The binder covered a surface of the Mth938-like domain-containing protein from Rhodobacterales where exposed strands lie beside a helix, mixing hydrophobic patches with charged side chains. All structures and binding effects described here were computed, not measured.

Target sequence: MPTMLPTEFAGVPVDGYGPGFFRVGGVVHHGRVIVHAEGVHAWGGLEDRAALLALAGRVDVLFLGMGADIAFLPRALTAAVEEAGVMVEPMNSPSAARTYNVTLSEARRVACALVPL

Starting binder sequence: EEYFGIPFYISKENLEILKKIAKDFENFPSEGELENRLEALFKRMDESDLKEGLISEEVYKLREKDRPEDVKSLFRVFKRLAKKR

Here is the predicted structure of the unmutated complex.
């Protein structure tokens, strides 16, 4: 199987996706996840503001994967996270995961928070 | 879990192209040129993935539809990150 990113890059890539899941570092995770250089963990979704705010000081950019489409921009959430010093890029979830991988490959401090399809 | 899913892939060749673009953000202020190079790279990646059977035509069409906005987002991010270096 082709690999998504070389192993010498710091961090954990999102290397695949499907209905209700993301594959991260070769391991399938069901449901909503936050992925960053140190690993992956479950996320309570858009209502779980605290989990996103915890990224402050650890990453410079958060790619916010909104599911299949961006039906609604969560302005209060993005404003709160940006006030804490993290740039927020809302995208559909496949786009957020790929853009996370691209910026991760550049050894940048980035995370993604993904709602499954 | 046995789910393979739809893969995200970047070849060594395309990764080197990406690295050059990212470096030029630090040295090159031409916004239009850098955005066009990012778009060309994403298109090259998607076409290669389709040709190699890694993604379906349906997935390719979705990536193609998303490409303009994805490129704009990555451009903004690289611009922001260049200022932090």
């Amino acid at each position: 199987m082709p690999t998504m990113l070389p192993t010498e890059f710091a961090g954990v890539p999102v290397d695949g996706y499907g209905p209700g899941f993301f594959r991260v570092g070769g391991v399938v995770h069901h449901g909503r996840v936050i992925v960053h250089a140190e690993g992956v963990h479950a996320w309570g979704g858009l209502e779980d503001r605290a989990a996103l705010l915890a990224l402050a000081g650890r990453v410079d950019v958060l790619f916010l994967g909104m599911g299949a489409d961006i039906a609604f921009l969560p302005r209060a959430l993005t404003a709160a996270v940006e006030e804490a010093g993290v740039m927020v890029e809302p995208m559909n979830s496949p786009s957020a995961a790929r853009t996370y991988n691209v910026t991760l490959s550049e050894a940048r401090r980035v995370a993604c928070a993904l709602v499954p399809l | 879990e046995e789910y393979f899913g739809i893969p995200f892939y970047i070849s060594k060749e395309n990764l080197e192209i990406l690295k050059k673009i990212a470096k030029d953000f630090e040295n090159f202020p031409s916004e239009g040129e850098l955005e066009n190079r990012l778009e060309a790279l994403f298109k090259r990646m998607d076409e290669s993935d389709l040709k190699e059977g890694l993604i379906s035509e349906e997935v390719y069409k979705l990536r193609e539809k998303d490409r303009p906005e994805d490129v704009k987002s990555l451009f903004r991010v690289f611009k922001r990150l260049a200022k932090k270096r």

The 85-residue binder laid its N-terminal loop near target V14, D15 and Y17. Its first helix met target V102 and E106, and its third ran from target R98 past M91 and E89 to V61.

## Step 1: I10P, D66E, L74R

Binder I10, in the loop, made a backbone hydrogen bond to target M4. In helix 3, D66 hydrogen-bonded to target N92, and L74 packed against target T99 and V102. Introduced together, I10P, D66E and L74R gave a severely compromised predicted affinity.

The binder shifted. E66 still reached N92, and R74 bonded to target T103 and E106, but P10 lost the bond to M4. Proline has no backbone NH and arginine is a poor substitute for leucine in packing, so either may have contributed.

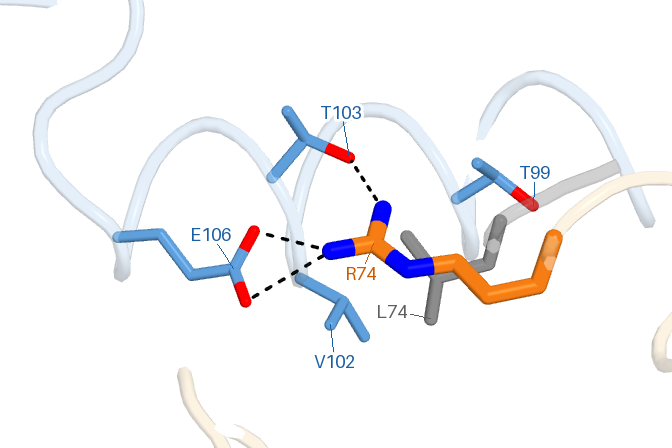
L74R near target T99, V102, T103 and E106, with the old side chain gray, the new one orange and target residues blue. These views use one predicted model apiece and draw its polar contacts as dashes; a bond that most other predictions lack is treated as absent in the text.

## Step 2: I6V, R63I, F78Y

Binder I6, in the loop, rested on target Y17. In helix 3, R63 lay against the like-charged target R98, and F78 grazed target T103 and E106. Following I6V, R63I and F78Y, predicted affinity increased, and this variant became the running best.

V6 settled among target V14 through Y17, A97 and R98, pairing its backbone with D15, while binder P7 gained a backbone hydrogen bond to target N101. I63 removed a likely repulsion, and Y78 hydrogen-bonded to E106 and packed against target R108. Any of these mutations could have helped, and all were carried forward.

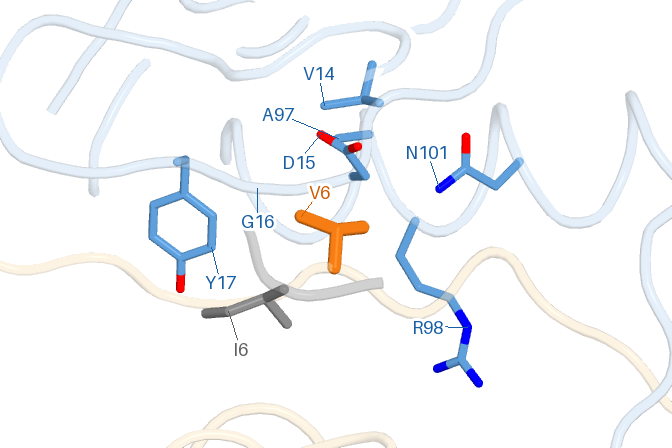
I6V near target V14 through Y17, A97, R98 and N101, with the old binder laid onto the new pose.

## Step 3: Y9F, L18F, E52M

Binder Y9 in the loop now had no steady target contact, L18 in helix 1 packed against target V102 and E106, and E52 in helix 2 touched target P2. According to the prediction, Y9F, L18F and E52M made the binder much worse at holding the target.

F18 kept the same partners, F9 brushed target T3 and M4, and M52 lost contact. The bond from binder P7 to target N101 also disappeared, suggesting a disturbed loop, though the cause was unclear.

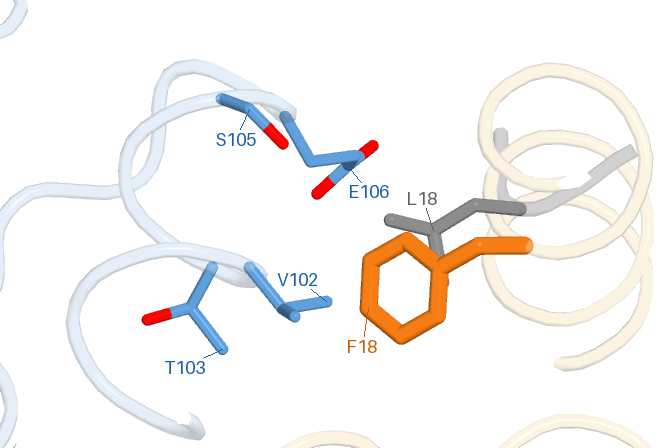
L18F beside target V102, T103, S105 and E106.

## Step 4: E52L, V77E, L81N

Binder E52 touched target P2. In helix 3, V77 sat against target V61, F63, M87 and E89, and L81 against target V61 and R108. Against the running best, the variant with E52L, V77E and L81N lost heavily on predicted affinity.

No reliable binding geometry emerged. A carboxylate at 77 would face a largely hydrophobic patch and the like-charged E89, making V77E my main suspect, although L81N also gave up a hydrophobic side chain.

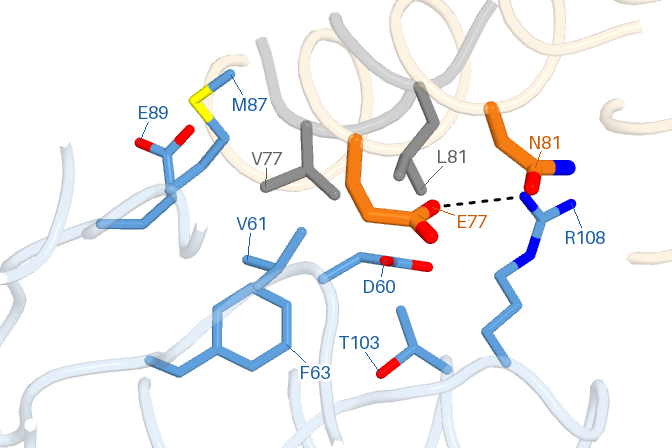
V77E and L81N with target D60, V61, F63, M87, E89 and R108.

## Step 5: K19Q, Y78Q, L81Y

Binder K19 in helix 1 lay against target E106, Y78 engaged target E106 and R108, and L81 packed against target V61 and R108. With K19Q, Y78Q and L81Y, the interface was predicted to bind far worse.

Q19 and Q78 made only glancing contacts. Y81 kept its partners and added hydrogen bonds to target D60 and the R109 backbone, but binder V6 lost its pairing with target D15. The new bonds apparently could not offset the weaker hold on E106 and the loosened loop.

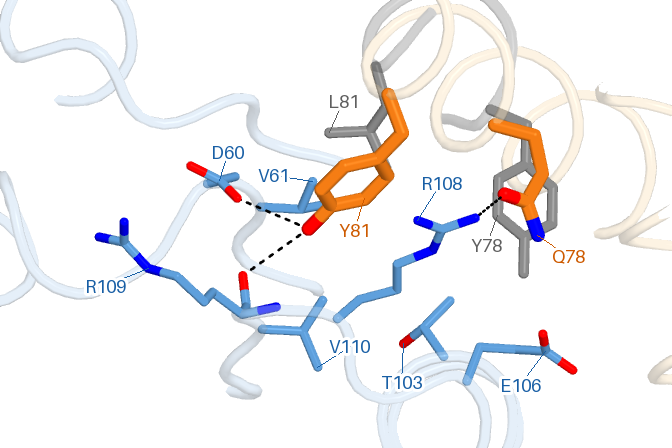
L81Y and Y78Q near target D60, V61, E106, R108 and R109.

## Step 6: Y3F, F8I, Y78R

In the binder loop, Y3 hydrogen-bonded to the target D15 backbone and packed against G16, F21 and R23, while F8 lay on target P13, D15 and N101. Binder Y78 engaged target E106 and R108. Together, Y3F, F8I and Y78R badly compromised the computed affinity.

The binder moved, leaving F3 without steady contact and I8 just reaching R23. R78 formed a salt bridge with E106. Removing the Y3 hydroxyl and the F8 ring plausibly unseated the loop.

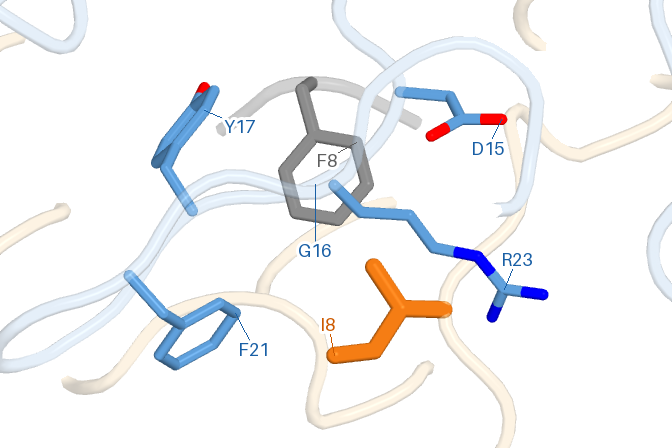
F8I near target D15, G16, Y17, F21 and R23, with the old binder laid onto the new pose.

## Step 7: V6I, F42W, K84E

Binder V6 occupied its site between target V14 and R98, F42 in helix 2 grazed target R98 and V102, and K84 in helix 3 formed a salt bridge with target D60. Relative to the running best, predicted affinity decreased following V6I, F42W and K84E.

I6 kept most of valine's contacts, though not target A97, and W42 made no steady contact. E84 put a negative charge beside D60, a plausible penalty that was not tested separately.

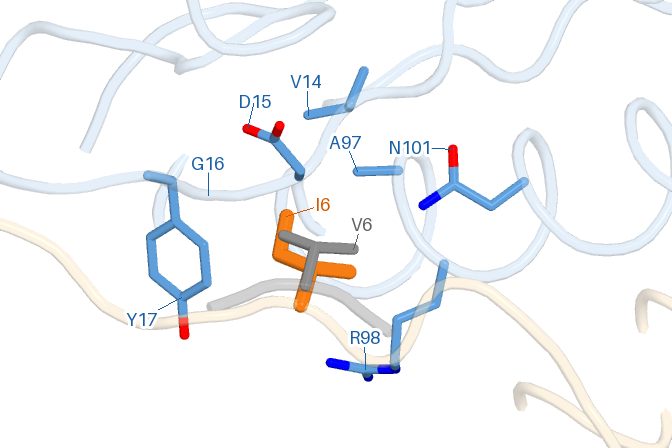
V6I among target V14 through Y17, A97, R98 and N101.

## Step 8: L74Y

Binder L74 was in light contact with target T99, V102 and T103. L74Y was predicted to make the binder worse at holding the target.

Y74 only skimmed target E106, and binder V6 lost its pairing with target D15. As with arginine earlier, a larger, more polar side chain turned toward E106, suggesting that this space suits a compact aliphatic residue.

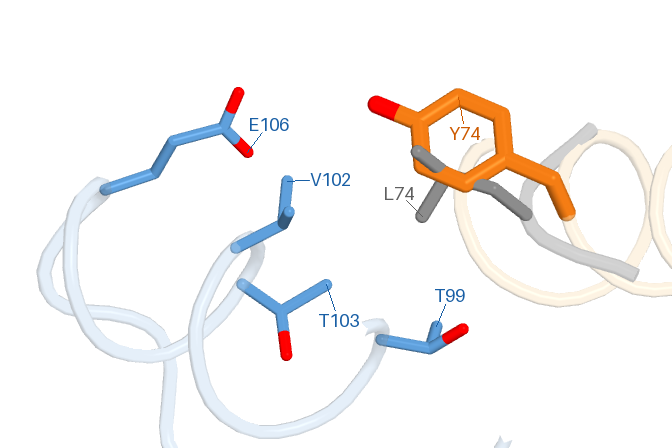
L74Y beside target T99, V102, T103 and E106.

## Step 9: Y9M, I10Q, S11Q

Binder Y9 and S11 had no stable target contacts, and I10 brushed target L5 and S105. The variant with Y9M, I10Q and S11Q lost to the running best on computed affinity.

M9 packed against S105, but neither glutamine found a partner, and binder F8 came away from target P13 and D15. This stretch may help position the preceding loop residues.

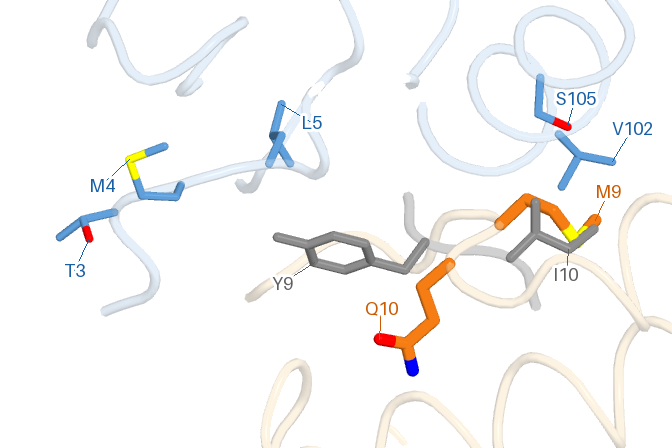
Y9M and I10Q near target T3, M4, L5, V102 and S105.

## Step 10: F4Y, M45F, R80M

Binder F4, in the loop, packed against target Y17 and paired with its backbone. M45 in helix 2 grazed target R98 and V102, and R80 in helix 3 contacted target M87 and formed a salt bridge with E82. With F4Y, M45F and R80M, the modelled interface bound much worse.

Y4 hardly reached Y17, F45 lost contact, and M80 kept M87 but could not replace the salt bridge. Losses at both the loop and helix 3 probably added up.

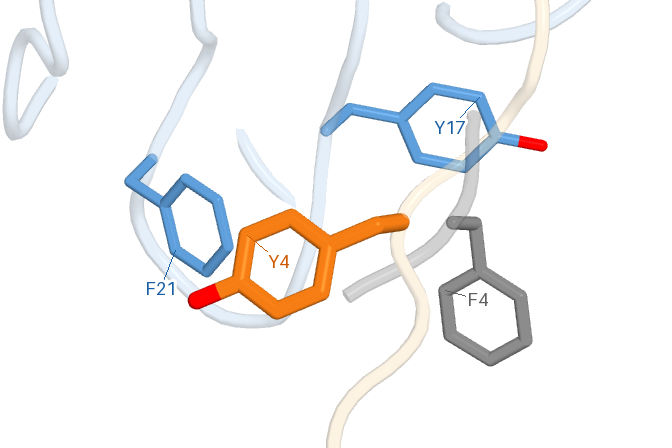
F4Y next to target Y17 and F21.

## Step 11: D70Y

Binder D70, in helix 3, hydrogen-bonded to target S95 and packed against M91. Introducing D70Y sharply compromised the predicted affinity.

Y70 touched both residues without the hydrogen bond, and binder V6 lost contacts with target V14, D15 and G16. A small acidic side chain seems better suited beside S95 and the nearby target R98 than a bulky ring.

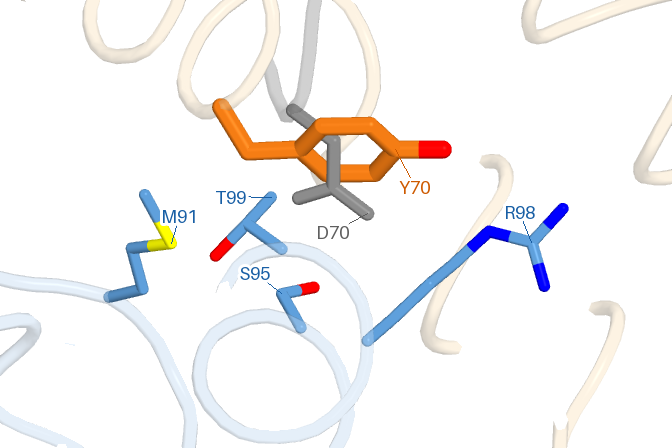
D70Y with target M91, S95, R98 and T99.

## Step 12: V6T

Binder V6 packed against target V14 through Y17, A97 and R98, with its backbone bonded to D15. Following V6T, predicted affinity fell steeply.

T6 kept only a faint contact with D15, and binder P7 and F8 lost contacts too. Threonine is nearly the shape of valine, so the likely problem was placing a hydroxyl where the target favors a methyl group.

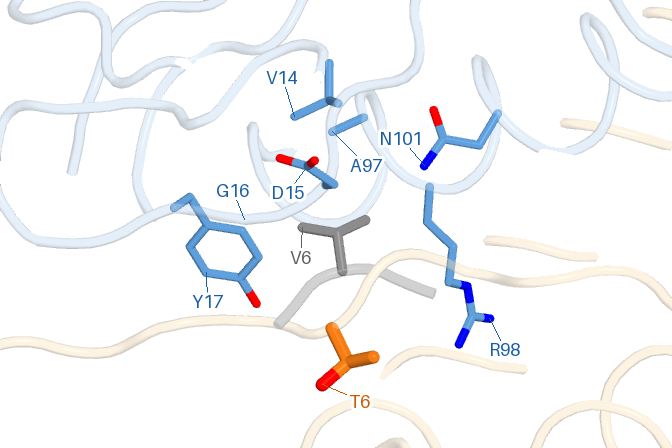
V6T among target V14 through Y17, A97, R98 and N101.

## Step 13: Y9M

Binder Y9 had no persistent target partner. According to the prediction, Y9M alone left the binder far worse at holding the target.

M9 brushed target T3 and L5, while binder P7 lost its bond to target N101 and F8 left target D15. Tyrosine may support the loop's shape, but direct contacts explain neither the size of this loss nor the milder result in step 9.

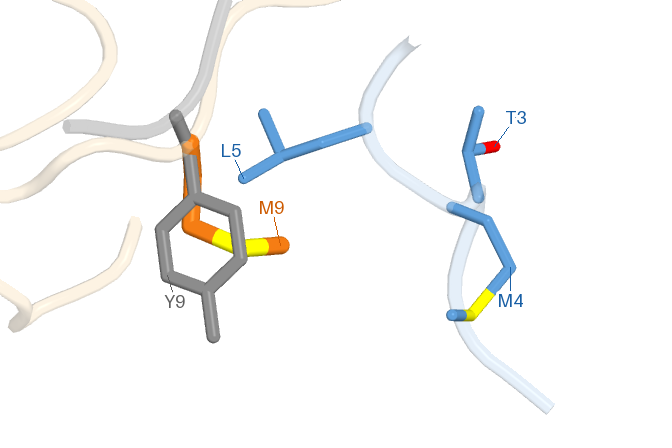
Y9M near target T3, M4 and L5.

## Step 14: E2N, F8S, E52T

Binder E2, in the loop, skimmed target Y17 through P19 and F21. Binder F8 lay on target P13, D15 and N101, and E52 on target P2. Against the running best, the variant with E2N, F8S and E52T lost on predicted affinity.

N2 packed against P19, but S8 only grazed target V102 and T52 had no steady partner. Like isoleucine earlier, serine did not reproduce the contacts of F8, hinting that the ring matters.

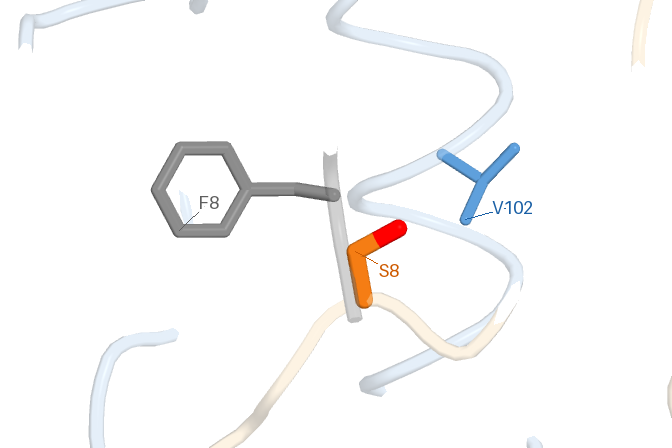
F8S near target V102, with the old binder laid onto the new pose.

## Step 15: G5Q

Binder G5, in the loop, lightly touched target D15 and G16. With G5Q, the interface was predicted to bind better, and this variant became the running best.

Q5 added only a glancing contact with target Y17. Elsewhere, binder E2, F42 and I63 gained packing against target P19, V102 and R98, respectively, while binder D46 lost its salt bridge to R98. No single contact explains the gain, but replacing glycine may have stiffened the loop in its bound shape.

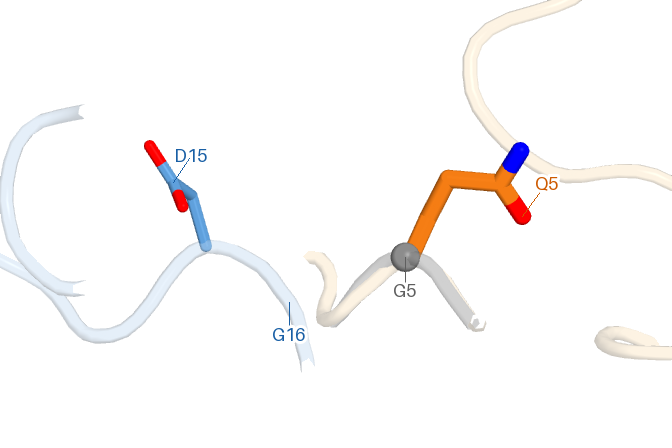
G5Q beside target D15 and G16.

## Step 16: R67D

Binder R67, in helix 3, sat near the like-charged target R98. Introducing R67D gave a severely compromised predicted affinity.

The binder no longer had a convincing placement, although charge alone would have favored the swap. Perhaps aspartate, a poor helix former, destabilized a stretch already carrying binder D66 and D70.

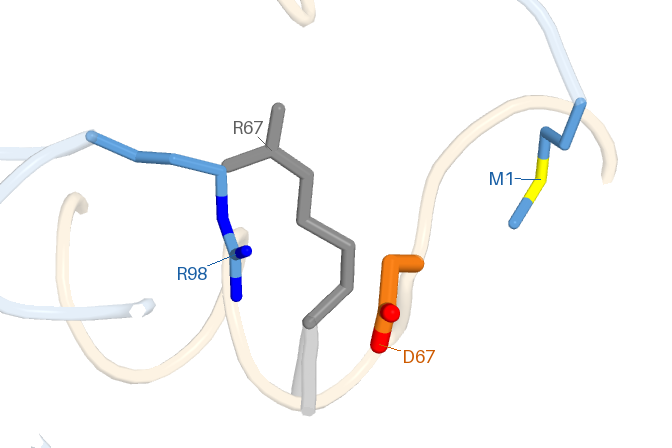
R67D with target M1 and R98.

## What the target favors

The best design overall came from step 15 and carried G5Q, I6V, R63I and F78Y. It was predicted to bind far better than the starting binder, with a confidently modelled interface.

Final binder sequence: EEYFQVPFYISKENLEILKKIAKDFENFPSEGELENRLEALFKRMDESDLKEGLISEEVYKLIEKDRPEDVKSLFRVYKRLAKKR

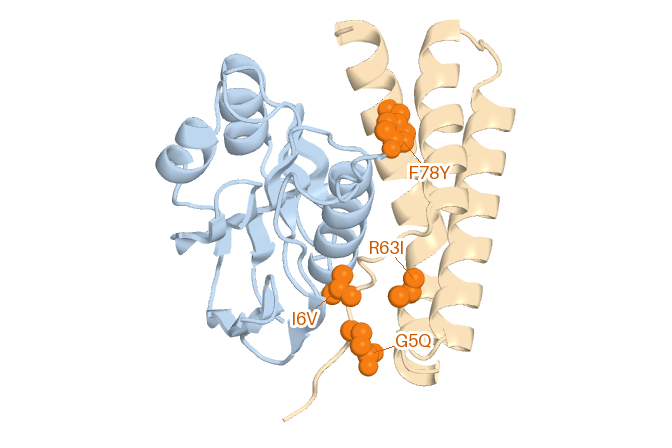
The final complex, with the target pale blue, the binder pale orange and side chains that differ from the start as orange spheres.

The predictions favor a binder loop whose backbone pairs with target D15 and Y17, anchored by a small hydrophobic residue at 6, with valine the best supported. They also favor keeping the loop's aromatics, Y3, F4, F8 and Y9, and glutamine over glycine at 5.

Along binder helix 3, they favor leucine at 74, hydrophobic V77 and L81 against the target patch around V61, and D70 beside target S95 and R98. Binder Y78 facing target E106 and R108, R80 facing target E82, and an uncharged residue at 63 fit the best design, though none was tested alone.

The predictions disfavor a polar side chain at binder position 6, bulk at 70 or 74, aspartate at 67 and, less certainly, acids at 77 or 84. Above all, they favor keeping the loop seated, since many variants with weaker predicted binding lost contacts there even when the mutation lay far away.